# Refining a helical minibinder against an Arthrobacter DUF1905 protein

The starting design is a 69-residue minibinder that lays three helices across the strands and loops of its target, a DUF1905 domain-containing protein from Arthrobacter. Every structure and outcome here is computed, and none comes from an experiment.

Target sequence: MDTTFCAEVFEWRGPAPFYWLLLPEDAADYVRAQAAAATYGWGAIPVCVRIGTTDWETSLLPRSGGYALPLRKDVRLKERIDDGDTVSVGLSVATRGGRAAAAPGNTRPS

Starting design: RKELEKDIGEAMAQLTKNFVDRVTALAKAGRLDEAEQDKKDFNHAYPPEVIKAGFINLGEMLERKAANQ

The predicted pose of the binder on its target:
Amino acid sequence: MDTTFCAEVFEWRGPAPFYWLLLPEDAADYVRAQAAAATYGWGAIPVCVRIGTTDWETSLLPRSGGYALPLRKDVRLKERIDDGDTVSVGLSVATRGGRAAAAPGNTRPS
Amino acid sequence: RKELEKDIGEAMAQLTKNFVDRVTALAKAGRLDEAEQDKKDFNHAYPPEVIKAGFINLGEMLERKAANQ
């Protein structure tokens, strides 16, 4: 992964609760430098992420002061992550979405 | 933590608004294949729960702004 950092996970208790973490400034700087080439037209930034033994693809949410990473439920449960935990995250900015290059054995996202 | 939760909510609403505005503009221009591709990309960019929350937060943001005008 192109950047690695630790961050505290928190539950956002809005209308549809979900778990997030924030990129620290060094990681946010890395993402910001890549974003112009990688972003979707509405601002999302595609990323490949690793926590523990789990790799997955998602997108960063641009926010005031940086970026937030959503933790997909299956990843959170597999890695036994809860509100207030600190996790080590590996992250790389991916190419923008669209049809992936031929990747045999591609699993469906949930 | 409280400021952070507001910040995430506003960011989700803004991102969703950007998506809707872009798709709407493409459809008005008759660029329907591009609008459809944007919809596919948006639905793949985030977990379904985050997408749902984005639309809910957008609706609440727009209603709150209208009420405060």
């Amino acid at each position: 992964m192109d950047t690695t950092f630790c961050a505290e996970v928190f539950e956002w208790r809005g209308p549809a609760p979900f778990y997030w973490l924030l990129l620290p400034e060094d990681a946010a700087d890395y993402v910001r430098a890549q974003a112009a080439a990688a972003t979707y037209g509405w601002g999302a930034i595609p990323v490949c992420v690793r926590i523990g033994t789990t790799d997955w693809e998602t997108s960063l949410l641009p926010r005031s002061g940086g970026y937030a990473l959503p933790l997909r439920k299956d990843v959170r449960l597999k890695e036994r992550i809860d509100d207030g935990d600190t996790v080590s995250v590996g992250l790389s900015v991916a190419t923008r979405g669209g049809r992936a290059a031929a990747a045999p054995g591609n699993t469906r996202p949930s | 933590r409280k400021e952070l939760e507001k910040d995430i909510g506003e960011a989700m609403a803004q991102l969703t608004k950007n998506f809707v505005d872009r798709v709407t503009a493409l459809a008005k221009a008759g660029r329907l294949d591009e609008a459809e591709q944007d919809k596919k990309d948006f639905n793949h960019a985030y977990p379904p729960e985050v997408i749902k929350a984005g639309f809910i937060n957008l609706g609440e943001m727009l209603e709150r702004k209208a009420a405060n005008q």

Binder helix 1 runs from the target's Phe10, Trp12 and Trp20, past Leu61 and Arg63, to a target loop bearing Trp42. Helix 2 meets that same loop and the target strand at Ser59. Helix 3 returns over the target's Phe18, Trp12 and Pro15. Each step mutates the running best, which at first is the starting design.

## Around the target's Arg63 and Trp42

The first step, Asp7→Glu, lengthens a helix 1 side chain that rests against target Arg63 and forms a salt bridge with it. The design ranks about the same, and Asp7 stays. Glutamate keeps the bridge without the close packing, so the extra methylene seems to add nothing.

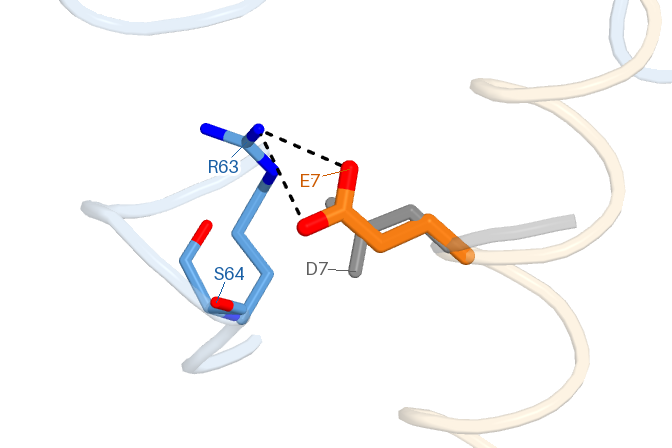
Asp7→Glu beside target Arg63 and Ser64, with the old side chain in gray, the new one in orange and target residues in blue. In every panel, a dashed line is a polar contact in that particular model; some don't hold up in repeat predictions, and the text doesn't count them.

Next comes Phe42→Met + Tyr46→Phe. Binder Phe42 leans on target Trp42, while Tyr46, in the loop after helix 2, touches target Ala44, Ser59 and Leu60 and hydrogen-bonds to the Leu60 backbone. The pair ranks better and becomes the running best. Met42 still meets target Trp42, and Phe46 gives up the hydrogen bond but adds target Trp42 and Pro70. Nonpolar packing around the tryptophan may be snugger, though neither mutation can take the credit alone.

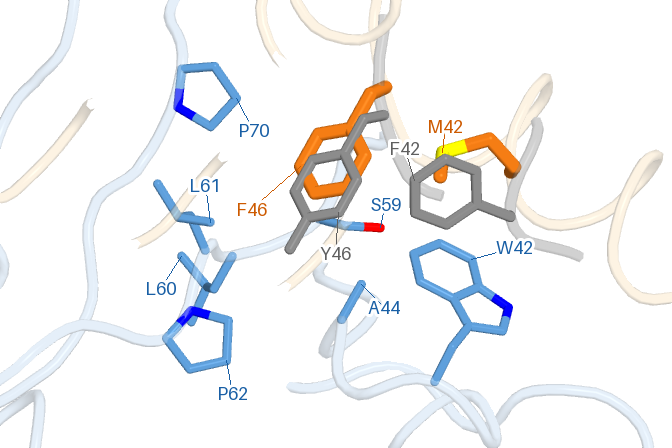
Phe42→Met + Tyr46→Phe among target Trp42, Ala44, Ser59, Leu60 and Pro70.

Leu15→Asn + Phe46→Tyr restores that hydroxyl and replaces a helix 1 leucine that touches target Trp42, Gly43, Ala44 and Leu61. The ranking hardly moves, and neither mutation is kept. Tyr46 regains its hydrogen bond, while Asn15 reaches only target Leu61. A polar residue of about leucine's size appears tolerable, at least in this pairing.

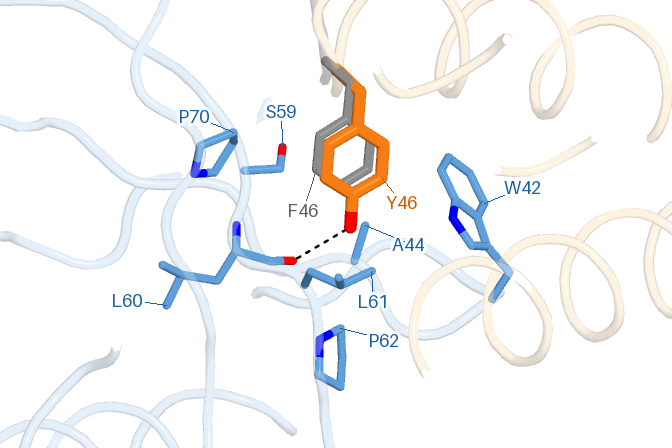
Phe46→Tyr with target Trp42, Ala44, Ser59, Leu60 and Leu61.

## Beside the target's Trp12 and Trp42

Asn57→Met changes a helix 3 residue that lies against target Trp12. It is predicted to improve binding and is carried forward. Methionine keeps that contact and extends to target Pro15. A flexible, nonpolar chain probably suits these two rings better than a short amide does.

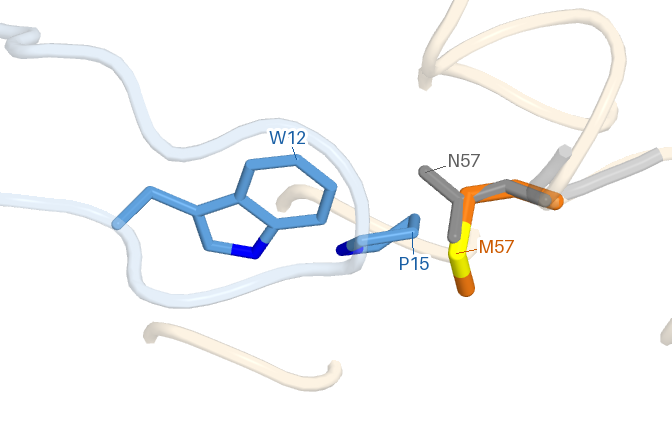
Asn57→Met next to target Trp12 and Pro15.

Binder Phe19 sits against target Trp42, and Phe19→Trp enlarges its ring. Predicted binding is essentially unchanged, so phenylalanine remains. The indole finds no further partner, which may be why its added surface brings no gain.

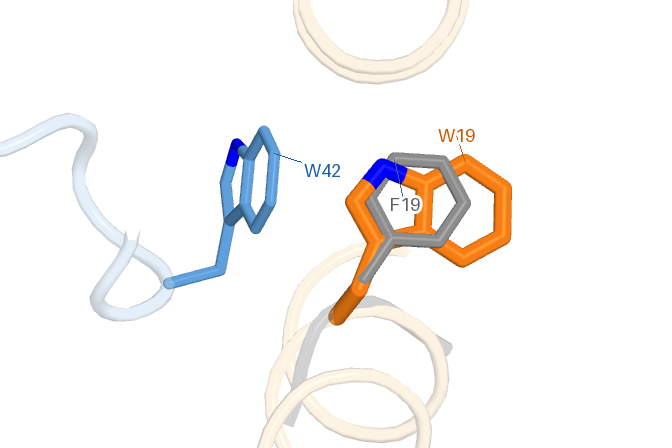
Phe19→Trp alongside target Trp42.

Asp7→Trp + Arg22→Leu removes two charges from helix 1: the aspartate paired with target Arg63, and an arginine lying on target Gly41 and Trp42. This design ranks far worse. Trp7 spreads over target Arg63, Gly66, Tyr67 and Ala68, and Leu22 keeps the arginine's partners. Binder Glu10 takes over the salt bridge, while binder Arg31 comes close to target Arg108. Repulsion between those arginines could contribute, but the two mutations cannot be judged separately.

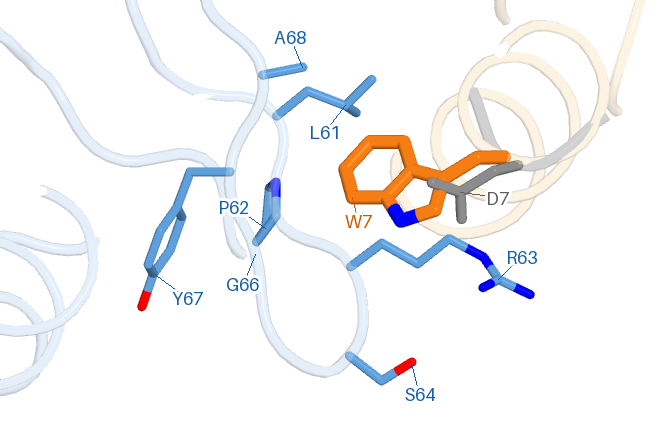
Asp7→Trp near target Arg63, Gly66, Tyr67 and Ala68.

In Leu15→Tyr + Asp41→Ile, the leucine between target Trp42 and Leu61 changes along with a helix 2 aspartate resting on target Tyr40. The pair is predicted to impair binding severely. Tyr15 hydrogen-bonds to target Trp42, which Ile41 also touches, but binder Ile8 and Met12 both lose target Leu61. The bulky ring may be propping helix 1 away from the strand.

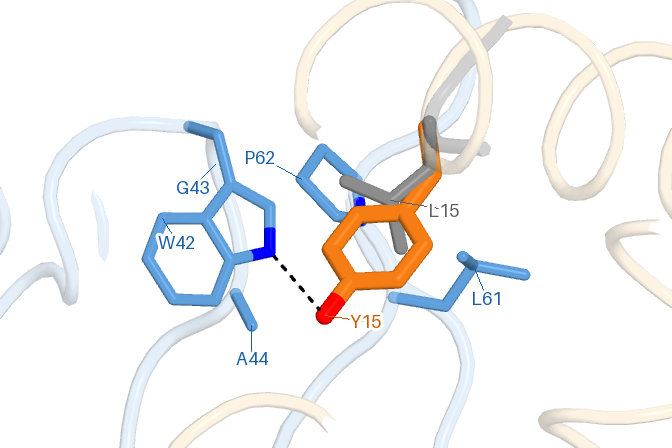
Leu15→Tyr with target Trp42, Gly43, Ala44 and Leu61.

Leu15→Pro + Met42→Gly alters two binder residues that both contact target Trp42. The result ranks far lower. Binder Pro15 touches only target Leu61 and Pro62, and Gly42 scarcely reaches the tryptophan. Proline and glycine both tend to destabilize helices, so the damage may involve the binder's fold as well as its packing.

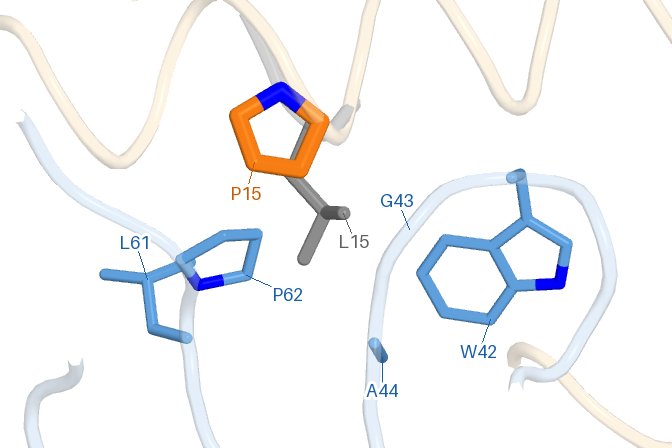
Leu15→Pro near target Trp42, Leu61 and Pro62.

## The first turns of helix 1

Glu5→Gln swaps an acid for an amide at a residue that lies on target Trp12 and hydrogen-bonds to it through the binder backbone. The design ranks higher and takes over as the running best. Gln5 retains both interactions and adds hydrogen bonds to the backbone of target Glu11 and Arg13. The likely reason is that an amide can donate hydrogen bonds to backbone carbonyls, which a carboxylate cannot do.

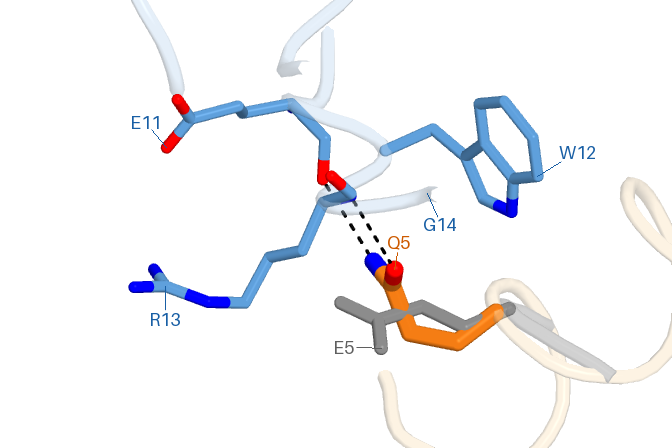
Glu5→Gln beside target Glu11, Trp12, Arg13 and Gly14.

Binder Ala11 tucks its methyl group against target Leu61 and Arg63. With Ala11→Asp, the design ranks worse. The aspartate forms a salt bridge with target Arg63, but packing is lost between binder Leu4, Asp7 and Ile8 and target Leu22, Arg63 and Leu61, respectively. The new charge pair apparently fails to repay the disturbance along the helix.

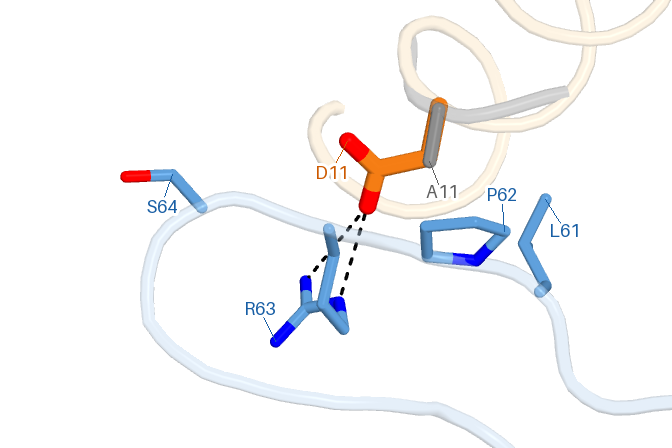
Ala11→Asp with target Leu61, Pro62, Arg63 and Ser64.

Ala11→Arg + Ala53→Met puts the opposite charge at that site and lengthens a helix 3 alanine that touches target Trp12 and Pro15. The combination is predicted to impair binding. Arg11 keeps alanine's partners, Met53 trades target Pro15 for Ala16, and binder Phe46 and Pro47 lose target Leu60 and Phe18, respectively. Position 11 may simply prefer a small residue, although Met53 could share the blame.

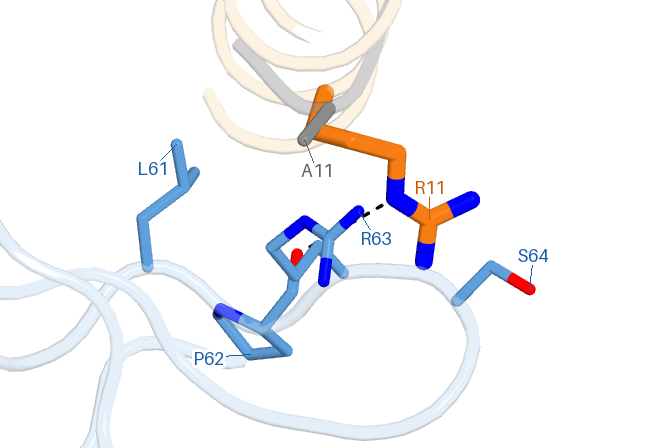
Ala11→Arg near target Leu61 and Arg63.

Met12→Phe places a ring where the binder's methionine fits among target Trp12, Trp20 and Leu61. It ranks far below the running best. Phenylalanine meets the same partners, yet binder Asp38 loses target Trp42 and binder Phe46 loses target Leu60. Perhaps a rigid ring cannot mold itself to this hollow and shifts the binder instead.

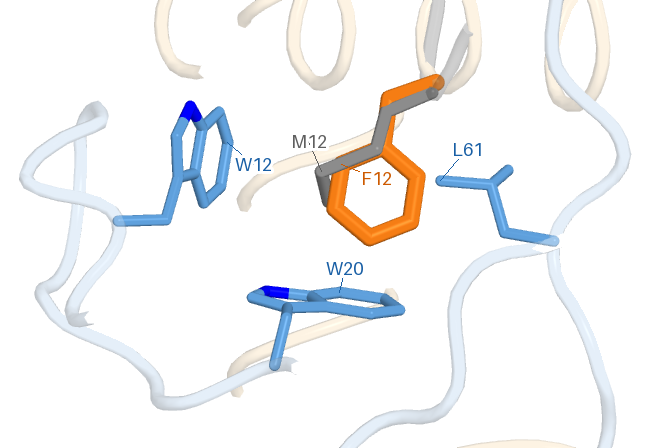
Met12→Phe among target Trp12, Trp20 and Leu61.

## Between the target's Trp42 loop and Ser59 strand

Gly9→Tyr + Phe46→Tyr changes a glycine that only grazes target Trp12, together with the ring seated among target Trp42, Ala44, Ser59, Leu60 and Pro70. The design ranks much worse. Tyr9 makes hardly any contact, Tyr46 keeps its neighbors and bonds to the target Leu60 backbone, and binder Leu15 loses target Ala44. These contacts do not explain so large a drop. Since Tyr46 is tolerated in an earlier pairing, Tyr9 is the likelier cause.

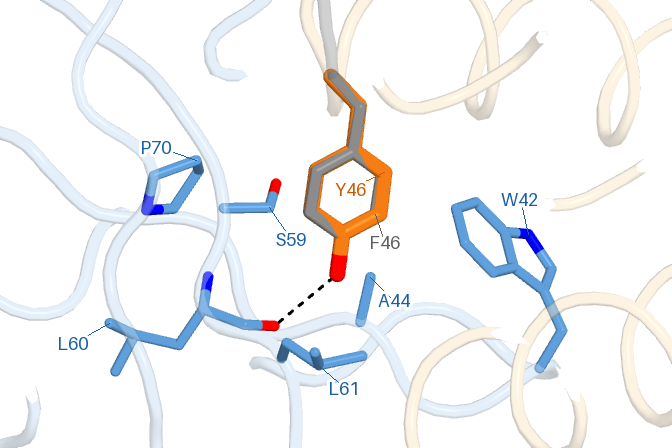
Phe46→Tyr surrounded by target Trp42, Ala44, Ser59, Leu60 and Pro70.

Leu15→Tyr now comes alone, replacing the side chain that spans target Trp42, Gly43, Ala44 and Leu61. It is predicted to impair binding sharply. Tyrosine keeps only target Trp42 and Leu61, and binder Arg22 and Asp38 both come away from that tryptophan. This mutation is therefore harmful without Asp41→Ile, probably because the ring is too large for the space.

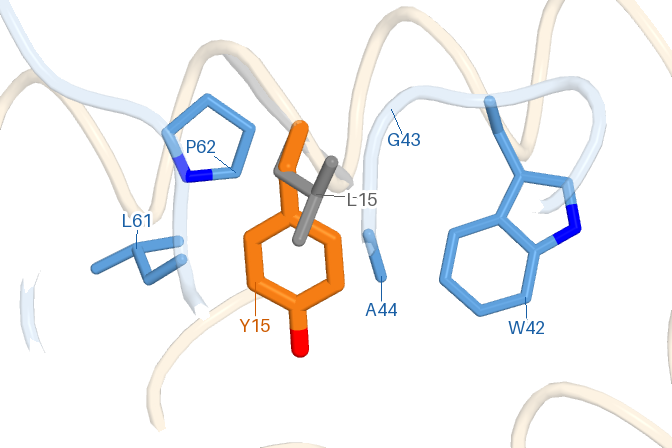
Leu15→Tyr beside target Trp42, Ala44 and Leu61.

Asp7→Glu + Phe46→Tyr combines conservative changes to the partner of target Arg63 and the ring beside target Leu60. It ranks level with the running best, which stands. Glu7 preserves the salt bridge, and Tyr46 adds its backbone hydrogen bond. That bond may only just offset the cost of taking a hydroxyl out of water.

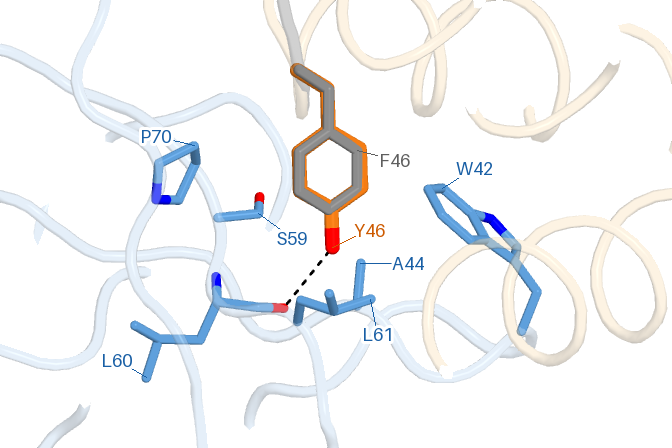
Phe46→Tyr next to target Trp42, Ser59, Leu60 and Pro70.

Phe46→Trp puts a larger ring into the same site, between target Trp42, Ala44, Ser59, Leu60 and Pro70. This variant ranks lower. Tryptophan touches target Ser59 and Leu61 and bonds to the Ser59 backbone, but abandons phenylalanine's other partners. The site seems sized for a single six-membered ring.

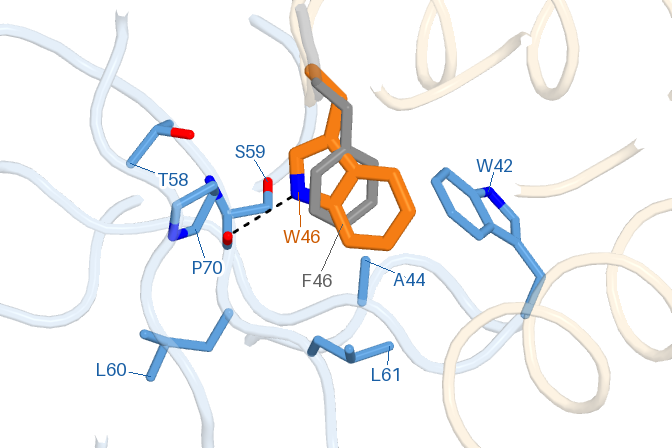
Phe46→Trp with target Trp42, Ser59, Leu60, Leu61 and Pro70.

Leu15→Lys + Gln37→Met replaces the leucine beside the target's Trp42 loop and a helix 2 glutamine that has no lasting contact with the target. The pair ranks far worse. Met37 likewise finds no steady partner, Lys15 loses target Gly43 and Ala44, and binder Ile8 and Met12 slip off target Leu61. Asparagine also sheds contacts here with little effect, so lysine's length and charge are the more plausible problem, though this step does not isolate them.

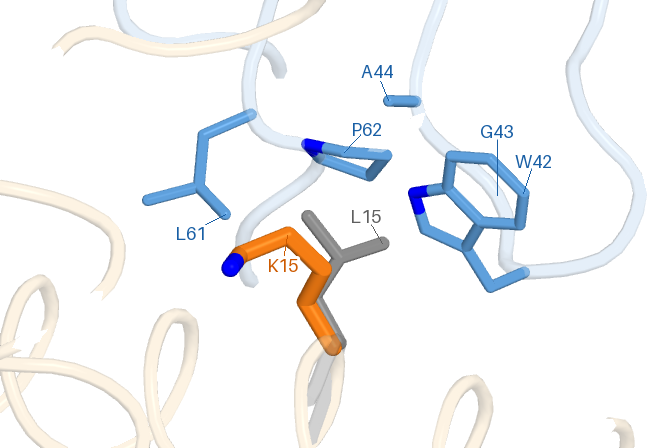
Leu15→Lys near target Trp42, Gly43, Ala44 and Leu61.

Ala45→Tyr enlarges a helix 2 residue that touches target Tyr40 and Trp42 and bonds backbone to backbone with target Ser59. The mutation is predicted to impair binding. Tyr45 keeps that backbone link, hydrogen-bonds to target Tyr40 and Thr58, and reaches target Pro46. However, it leaves target Trp42, binder Leu15 and Phe46 lose target Ala44, and Phe46 also loses target Leu60. The new contacts appear to come at the expense of more useful packing.

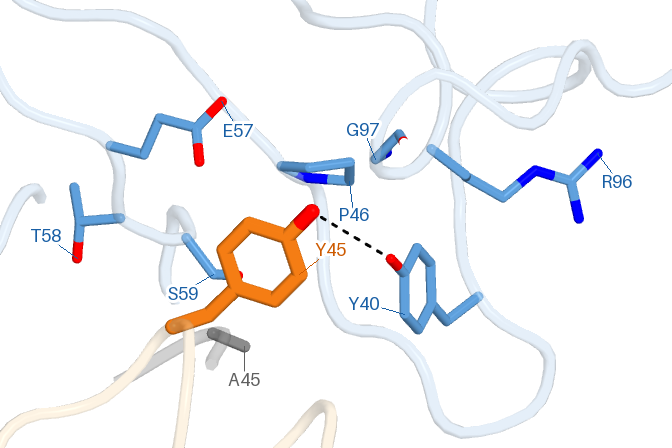
Ala45→Tyr among target Tyr40, Pro46, Thr58 and Ser59.

## The interface as a whole

The best design overall carries Glu5→Gln + Phe42→Met + Tyr46→Phe + Asn57→Met. It ranks far better than the starting design, and its interface is predicted with confidence.

Final design: RKELQKDIGEAMAQLTKNFVDRVTALAKAGRLDEAEQDKKDMNHAFPPEVIKAGFIMLGEMLERKAANQ

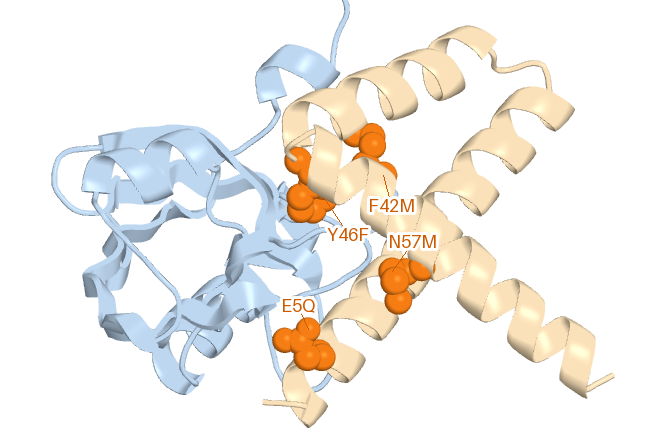
The final complex, with the target in pale blue, the binder in pale orange and the side chains that differ from the start as orange spheres.

The predictions favor a binder that covers the target's Trp12, Trp20, Trp42 and Leu61 with closely fitting nonpolar side chains. On helix 1, that means Ile8, a small Ala11, a flexible Met12 and a residue of about leucine's size at position 15. Near target Trp42, they favor binder Met42 together with Phe46, where tyrosine is tolerated, and a small Ala45 whose backbone bonds to target Ser59. On helix 3, methionine at position 57 spans target Trp12 and Pro15.

The favored polar contacts are an amide at binder position 5 for the backbone around target Trp12, and an acid of either length at position 7 for target Arg63. The predictions argue against a charge at position 11, aromatic rings at 12, 15 or 45, and tryptophan at 46. Paired mutations also cast doubt on tryptophan at 7, tyrosine at 9, lysine at 15, and proline or glycine in place of helical contact residues. On this surface, a new hydrogen bond or salt bridge is not expected to help if it displaces the surrounding nonpolar packing.